# Designing a minibinder for a sea cucumber ribonuclease P subunit

The target is the putative ribonuclease P protein subunit p14 of Stichopus japonicus.

Target sequence: MEGEFERIVLKSPQYHYMMVQLDLFGAKANFDSDLFKNLIMKALKGLHGDVGGSISVDIIRFEKKSLKSILRVPSIGLVKVWSALTLYSSHNDKPCHFKVSKVSPHLPSLSVNSRDFTSELLLEKV

Starting binder sequence: SDSFEKIFKDILNFFYLMEKILEKAKKKGLKPEKLKKYYKIAISHIEQMKEVLGEMDDEVFSEEEKKILDEVFEVHIEILKKKQ

All structures and outcomes here come from computer prediction, not measurement, and real binding may differ.

## The helix faces against target V79, W82 and L87

Problem 1. Do M49R and E59D tend to improve or spoil the binder's predicted hold on the target?

Solution. They spoil it badly, so the starting design remains the baseline. In the baseline, M49 in binder helix 2 lies against target V79 and W82, and loop residue E59 meets target S12. The new design cannot be placed reliably. A charged arginine probably suits that greasy patch poorly, though E59D may contribute.

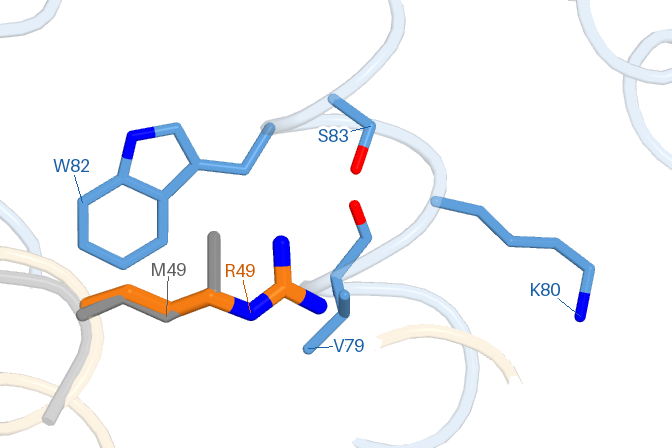
M49R overlaid on the baseline pose near target V79, K80, W82 and S83, with the old side chain gray, the new one orange and target residues blue. Dashes in these pictures mark polar contacts in a single prediction; the description keeps to bonds found in a majority of the models.

Problem 2. What do I7S and F14K do to predicted binding?

Solution. They weaken it greatly, and neither is kept. Both sit in binder helix 1, where I7 rests on target I76 and F14 covers target S83, T86 and L87. No dependable arrangement of the complex emerges afterward. Trading hydrophobic side chains for a small polar one and a charged one plausibly strips the helix of its grip.

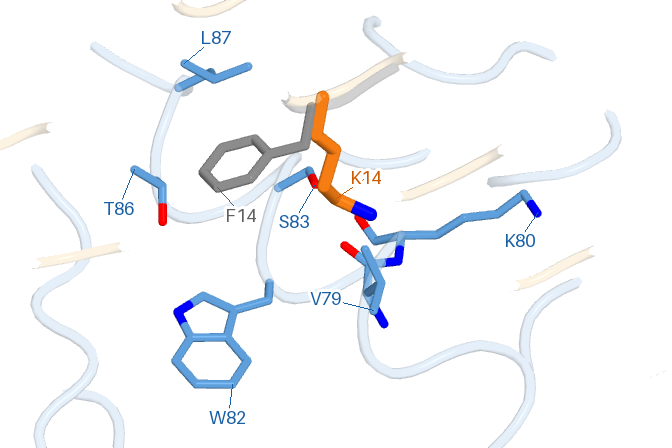
F14K overlaid on the baseline pose near target S83, T86 and L87.

Problem 3. Are M49I and V52A likely to make the binder stickier?

Solution. No, it is predicted to be far less sticky, and the baseline stands. Binder M49 and V52 both lean on target W82 from helix 2, also reaching target V79 and V103 respectively. The new design's position is uncertain. Isoleucine is branched and alanine is short, so shape may matter here as well as hydrophobicity.

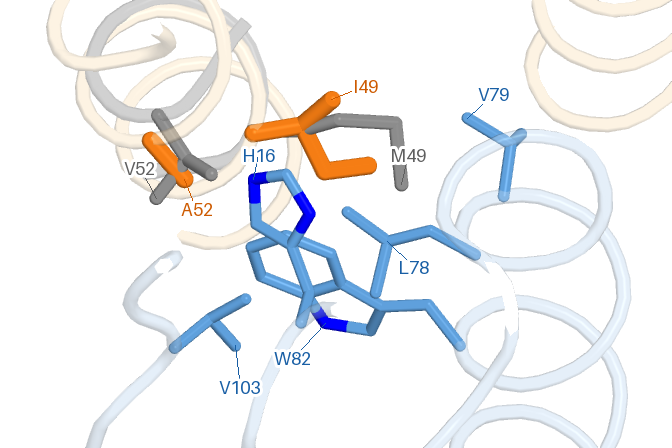
V52A and M49I overlaid on the baseline pose near target V79, W82 and V103.

Problem 4. True or false: F14Y and M56V would cost the binder some predicted binding.

Solution. True, binding is lost, and both are dropped. Binder Y14 still lies on target S83 and L87, and it forms a hydrogen bond to target T86. In the binder's loop, the shorter V56 loses methionine's contact with target H16. The new hydrogen bond apparently does not compensate, nor do fresh contacts of binder I21 with target L122 and binder V60 with target S12.

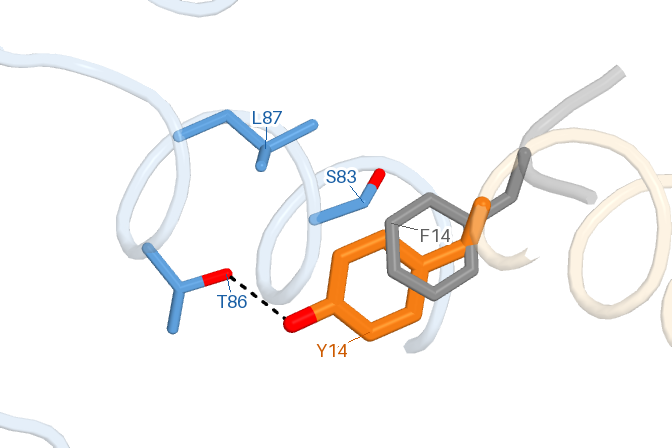
F14Y beside target S83, T86 and L87.

## The start of helix 1 and the end of helix 2

Problem 5. Would S3F and E51D tend to improve binding or spoil it?

Solution. They are predicted to improve it, and this design becomes the baseline. Binder S3, at the start of helix 1, only grazes target I76, whereas F3 settles against target S75 and I76. Binder I7 also gains target V79. Position 51 in helix 2 has no lasting target contact either way, so the ring's added hydrophobic coverage is the likelier cause, though it is not tested alone.

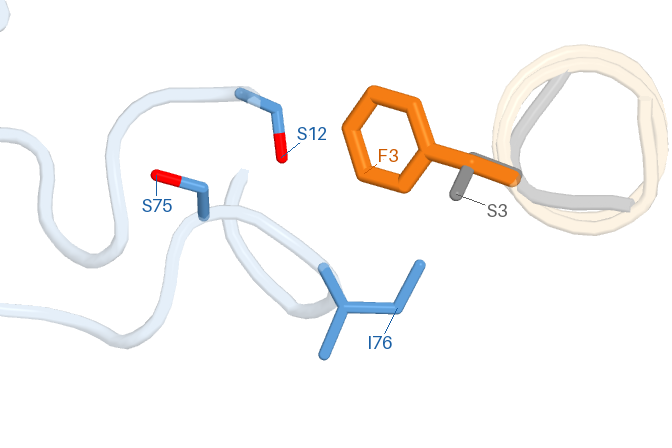
S3F near target S12, S75 and I76, with the old binder overlaid on the new pose.

Problem 6. How does predicted binding respond to E55V and M56D?

Solution. It weakens, and the baseline is unchanged. Binder position 55, at the end of helix 2, stays clear of the target with either residue. D56 gives up methionine's contact with target H16, and the binder shifts. A short, charged aspartate is probably a poor stand-in for a long, flexible, nonpolar chain.

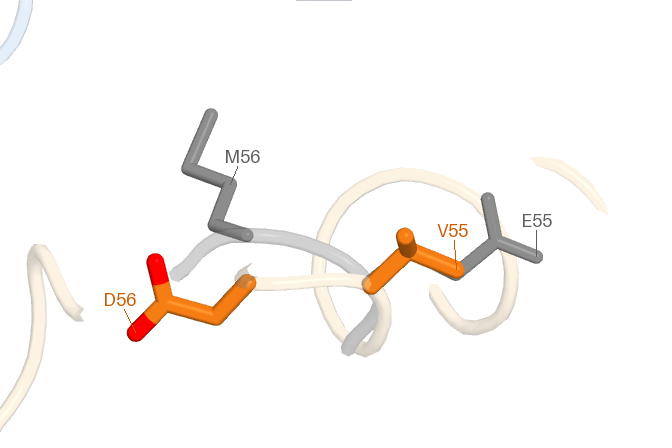
M56D and E55V, with the old binder overlaid on the new pose and no target residue close enough to be drawn.

Problem 7. Should F3R and Q48E make the binder stickier?

Solution. No, the prediction is much less sticky, so both are discarded. In the baseline, binder F3 covers target S75 and I76, while Q48 in helix 2 lies along target W82. The new design has no trustworthy placement. Each substitution brings a charge next to a hydrophobic target side chain, and either could be responsible.

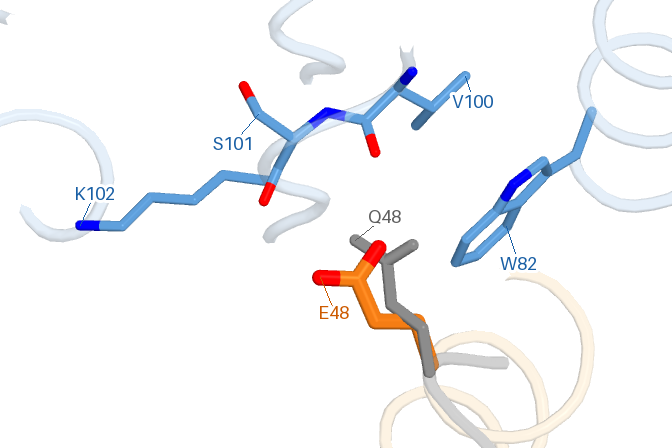
Q48E near target W82, V100, S101 and K102.

## The loop and the helix flanks

Problem 8. True or false: N13L and V60Q are expected to cost the binder some binding.

Solution. False; predicted binding rises, and both join the baseline. Binder position 13 in helix 1 only brushes target H48, before and after. In the loop, V60 rests on target P13, while Q60 lies against target S12 and hydrogen-bonds to the P13 backbone. The binder also repositions. An amide suits an exposed backbone, but leucine's preference for helices could help too.

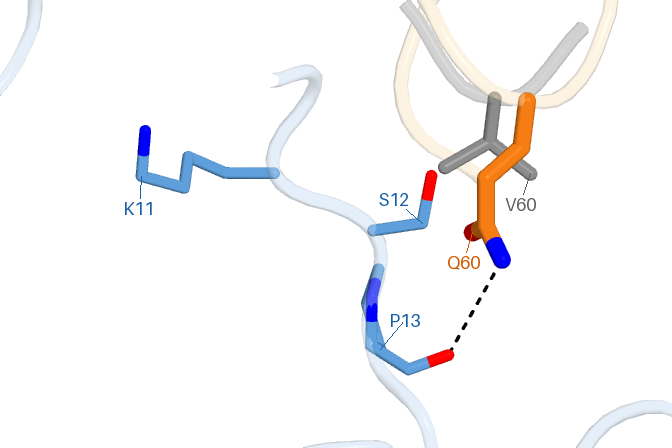
V60Q beside target K11, S12 and P13.

Problem 9. Is predicted binding improved or spoiled by F3G and M56I?

Solution. It is severely spoiled, and neither carries forward. Binder G3 has no side chain to cover target S75 and I76, although I56 still reaches target H16. The binder moves: its K6 leaves target I76, and its Q48 loses a hydrogen bond that the baseline makes to the target V100 backbone. New contacts of binder Y38 with target E120 and L121, and binder L53 with target V79, seem insufficient. Glycine may also loosen helix 1.

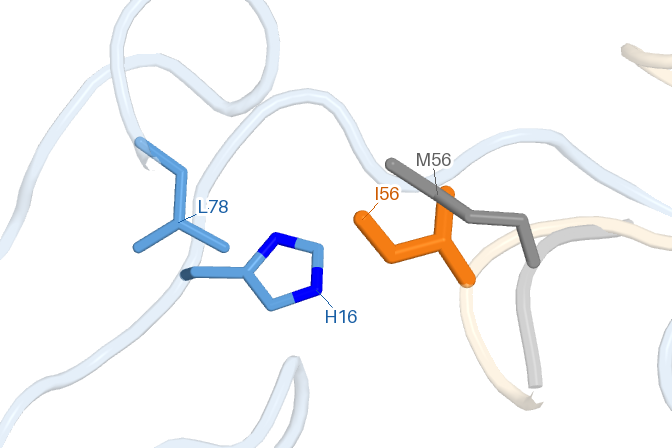
M56I near target H16 and L78, with the old binder overlaid on the new pose.

Problem 10. What are F14L and Q48E expected to do to binding?

Solution. They are expected to weaken it sharply, so the baseline holds. Binder L14 keeps target S83 but loses T86 and L87, suggesting that leucine cannot cover what the ring does. Binder E48 stays on target W82 but loses the bond to the V100 backbone; unlike glutamine, charged glutamate has no side-chain hydrogen to donate. As the binder shifts, its I21 leaves target L87 and its L53 meets target V79.

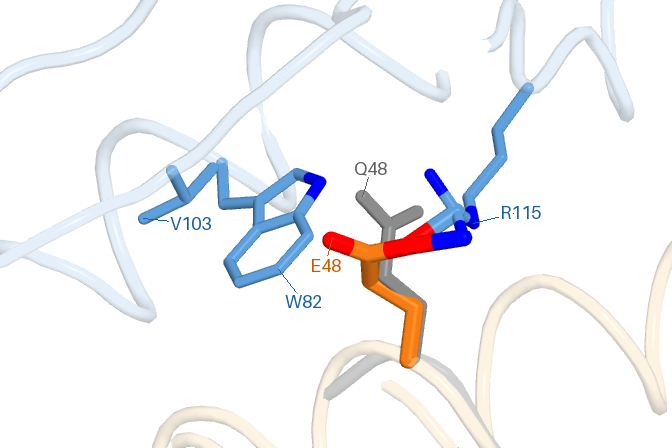
Q48E near target W82, V103 and R115, with the old binder overlaid on the new pose.

## Helix 2 beside target F25 and T86

Problem 11. Are K37F and H45A likely to give a stickier binder?

Solution. Yes, it is predicted to be stickier, and this is the new baseline. Binder K37 has no consistent target partner, but F37 meets target F25, ring against ring. Further along helix 2, H45 presses on target T86, whereas A45 only skims target W82 and T86. Binder Q48 adds a hydrogen bond to the target S101 backbone. The aromatic contact may help, or alanine may let the helix settle closer.

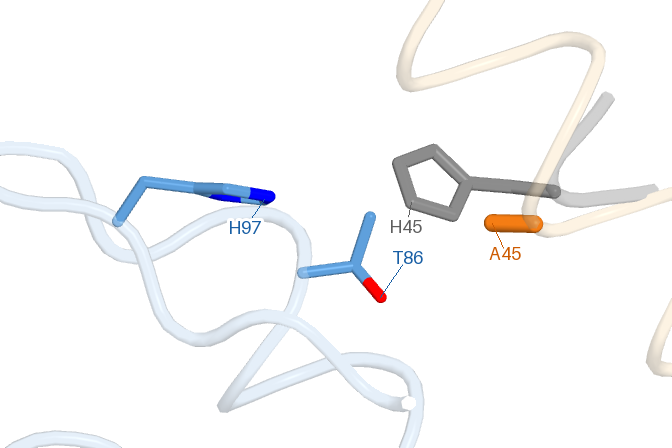
H45A beside target T86 and H97.

Problem 12. True or false: F14S and A45H would reduce predicted binding.

Solution. True, and by a wide margin; both are set aside. Binder S14 merely grazes target V79 and S83, giving up T86 and L87. The restored H45 contacts target W82, S83 and T86, but binder Q48 loses its bond to target S101. Since earlier baselines accommodate H45, the missing ring at position 14 is the stronger suspect.

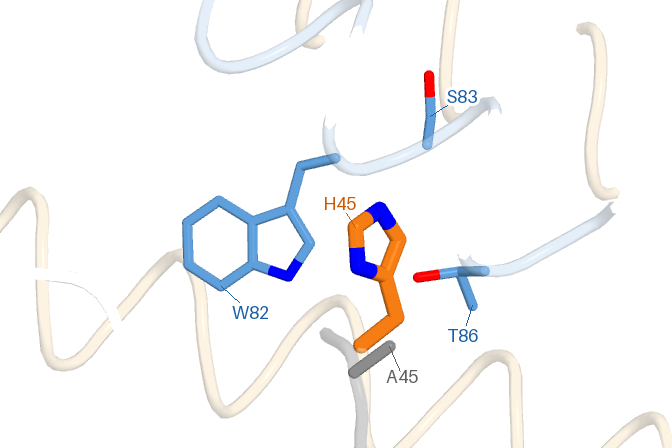
A45H beside target W82, S83 and T86.

## Helix 1 beside target S75 and I76

Problem 13. Do F3H and E59R tend to help or harm predicted binding?

Solution. They harm it, and the baseline stays. Binder H3 holds target I76 but lets go of S75, perhaps because its ring is smaller and more polar. Loop position 59 trades a faint touch on target S12 for one on target L10, which explains little.

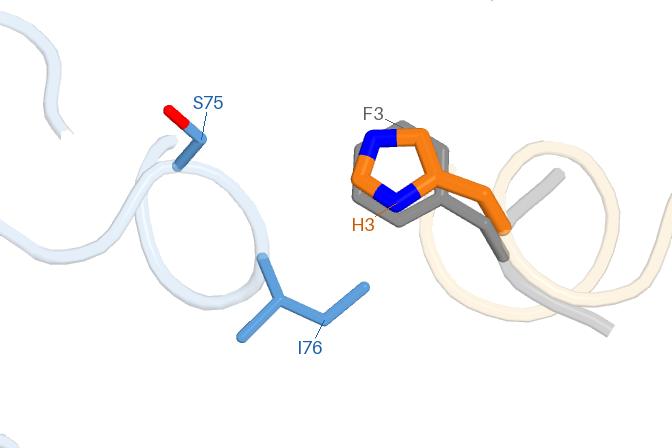
F3H beside target S75 and I76.

Problem 14. What do K6T and I11V do to modelled binding?

Solution. Nothing notable; it holds steady, and the baseline is not replaced. In binder helix 1, T6 still meets target I76 and V11 still meets target V79, so shorter side chains seem adequate. Binder L53 gains target V79 while binder F37 loses target F25, hinting that the aromatic pairing is dispensable or that the two changes offset each other.

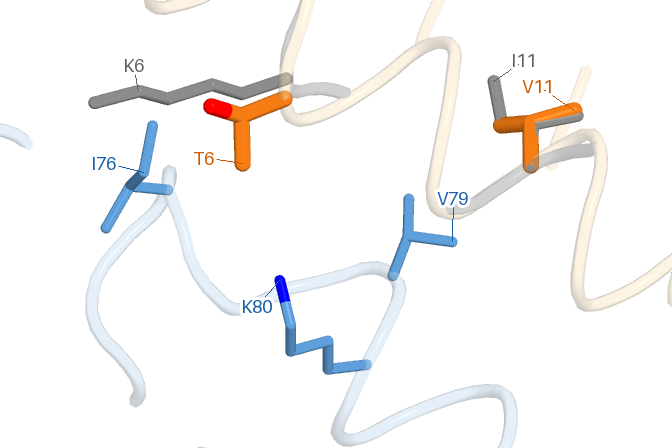
K6T and I11V beside target I76, V79 and K80.

Problem 15. Will F3M and I7V make the binder stickier?

Solution. No, predicted stickiness is about the same, and neither is adopted. Binder M3 covers target S75 and I76 as phenylalanine does. The shorter V7 only brushes target I76 and V79, and binder Q48 loses its bond to target V100. Neither loss carries an evident cost here.

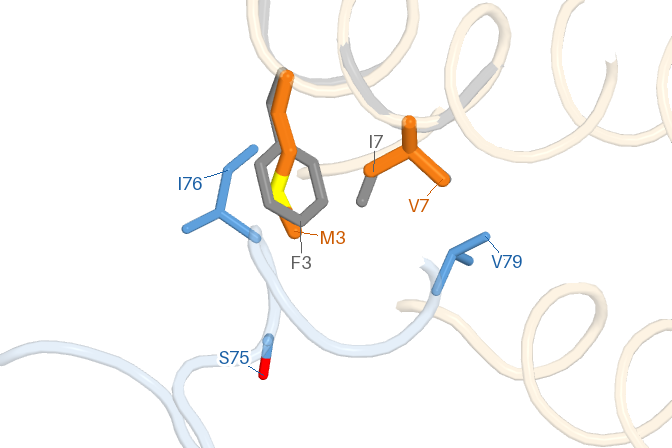
F3M and I7V beside target S75, I76 and V79.

Problem 16. True or false: F3M with E59Q would give up some predicted binding.

Solution. False; binding is retained at about the same level, and the baseline remains. Binder M3 again lies on target S75 and I76, while Q59 lightly touches target L10, K11 and S12. Position 3 appears to need nonpolar reach more than an aromatic ring.

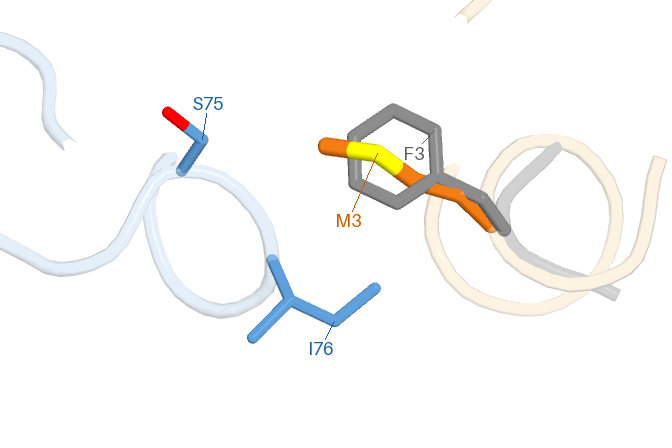
F3M beside target S75 and I76.

Problem 17. Would F3V and Q48V improve or spoil predicted binding?

Solution. They spoil it heavily and are not kept. Binder V3 loses target S75 and scarcely reaches I76. Binder V48 still rests on target W82, but its side chain cannot hydrogen-bond, and the links to the target V100 and S101 backbone vanish. Both losses plausibly matter, and valine also favors helices less.

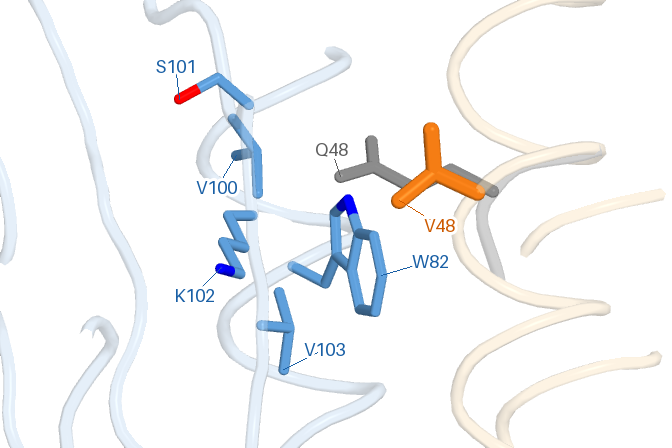
Q48V beside target W82, V100, S101, K102 and V103.

## The whole interface

The best design comes from Problem 11 and carries S3F, N13L, K37F, H45A, E51D and V60Q. It is predicted to bind far better than the starting design, with a confidently modelled interface.

Final binder sequence: SDFFEKIFKDILLFFYLMEKILEKAKKKGLKPEKLKFYYKIAISAIEQMKDVLGEMDDEQFSEEEKKILDEVFEVHIEILKKKQ

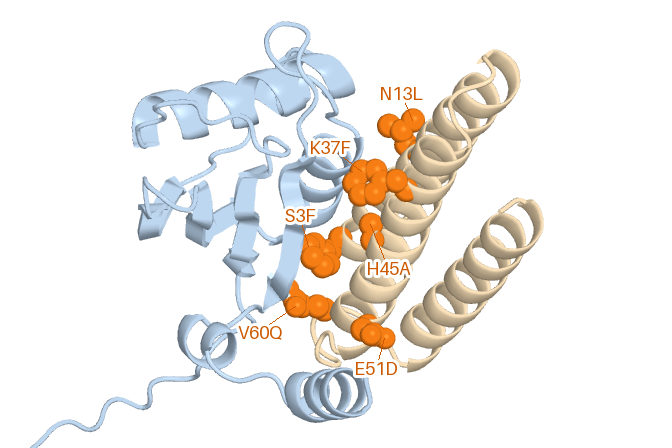
The final complex, with the target pale blue, the binder pale orange and side chains that differ from the start shown as orange spheres.

The predictions favor a largely hydrophobic face along the target helix running from S75 to L87. On binder helix 1, that means phenylalanine or methionine at position 3, aliphatic residues at 7 and 11, and phenylalanine at 14. Binder L17 and I21 extend the face over target L87, and binder D10 forms a salt bridge with target K80, though none of these is varied.

On helix 2, the predictions favor M49 and V52 against target W82, with glutamine at 48 bonding to the target V100 and S101 backbone. F37 and A45 are favored as a pair. In the loop, they favor methionine at 56 against target H16 and glutamine at 60, adopted alongside L13, near target S12.

Because substitutions come in pairs, individual effects remain inferences. Still, the predictions argue against charge at binder positions 3, 14, 48, 49 and 56, against shrinking 3, 14 or 52, and against removing the amide at 48.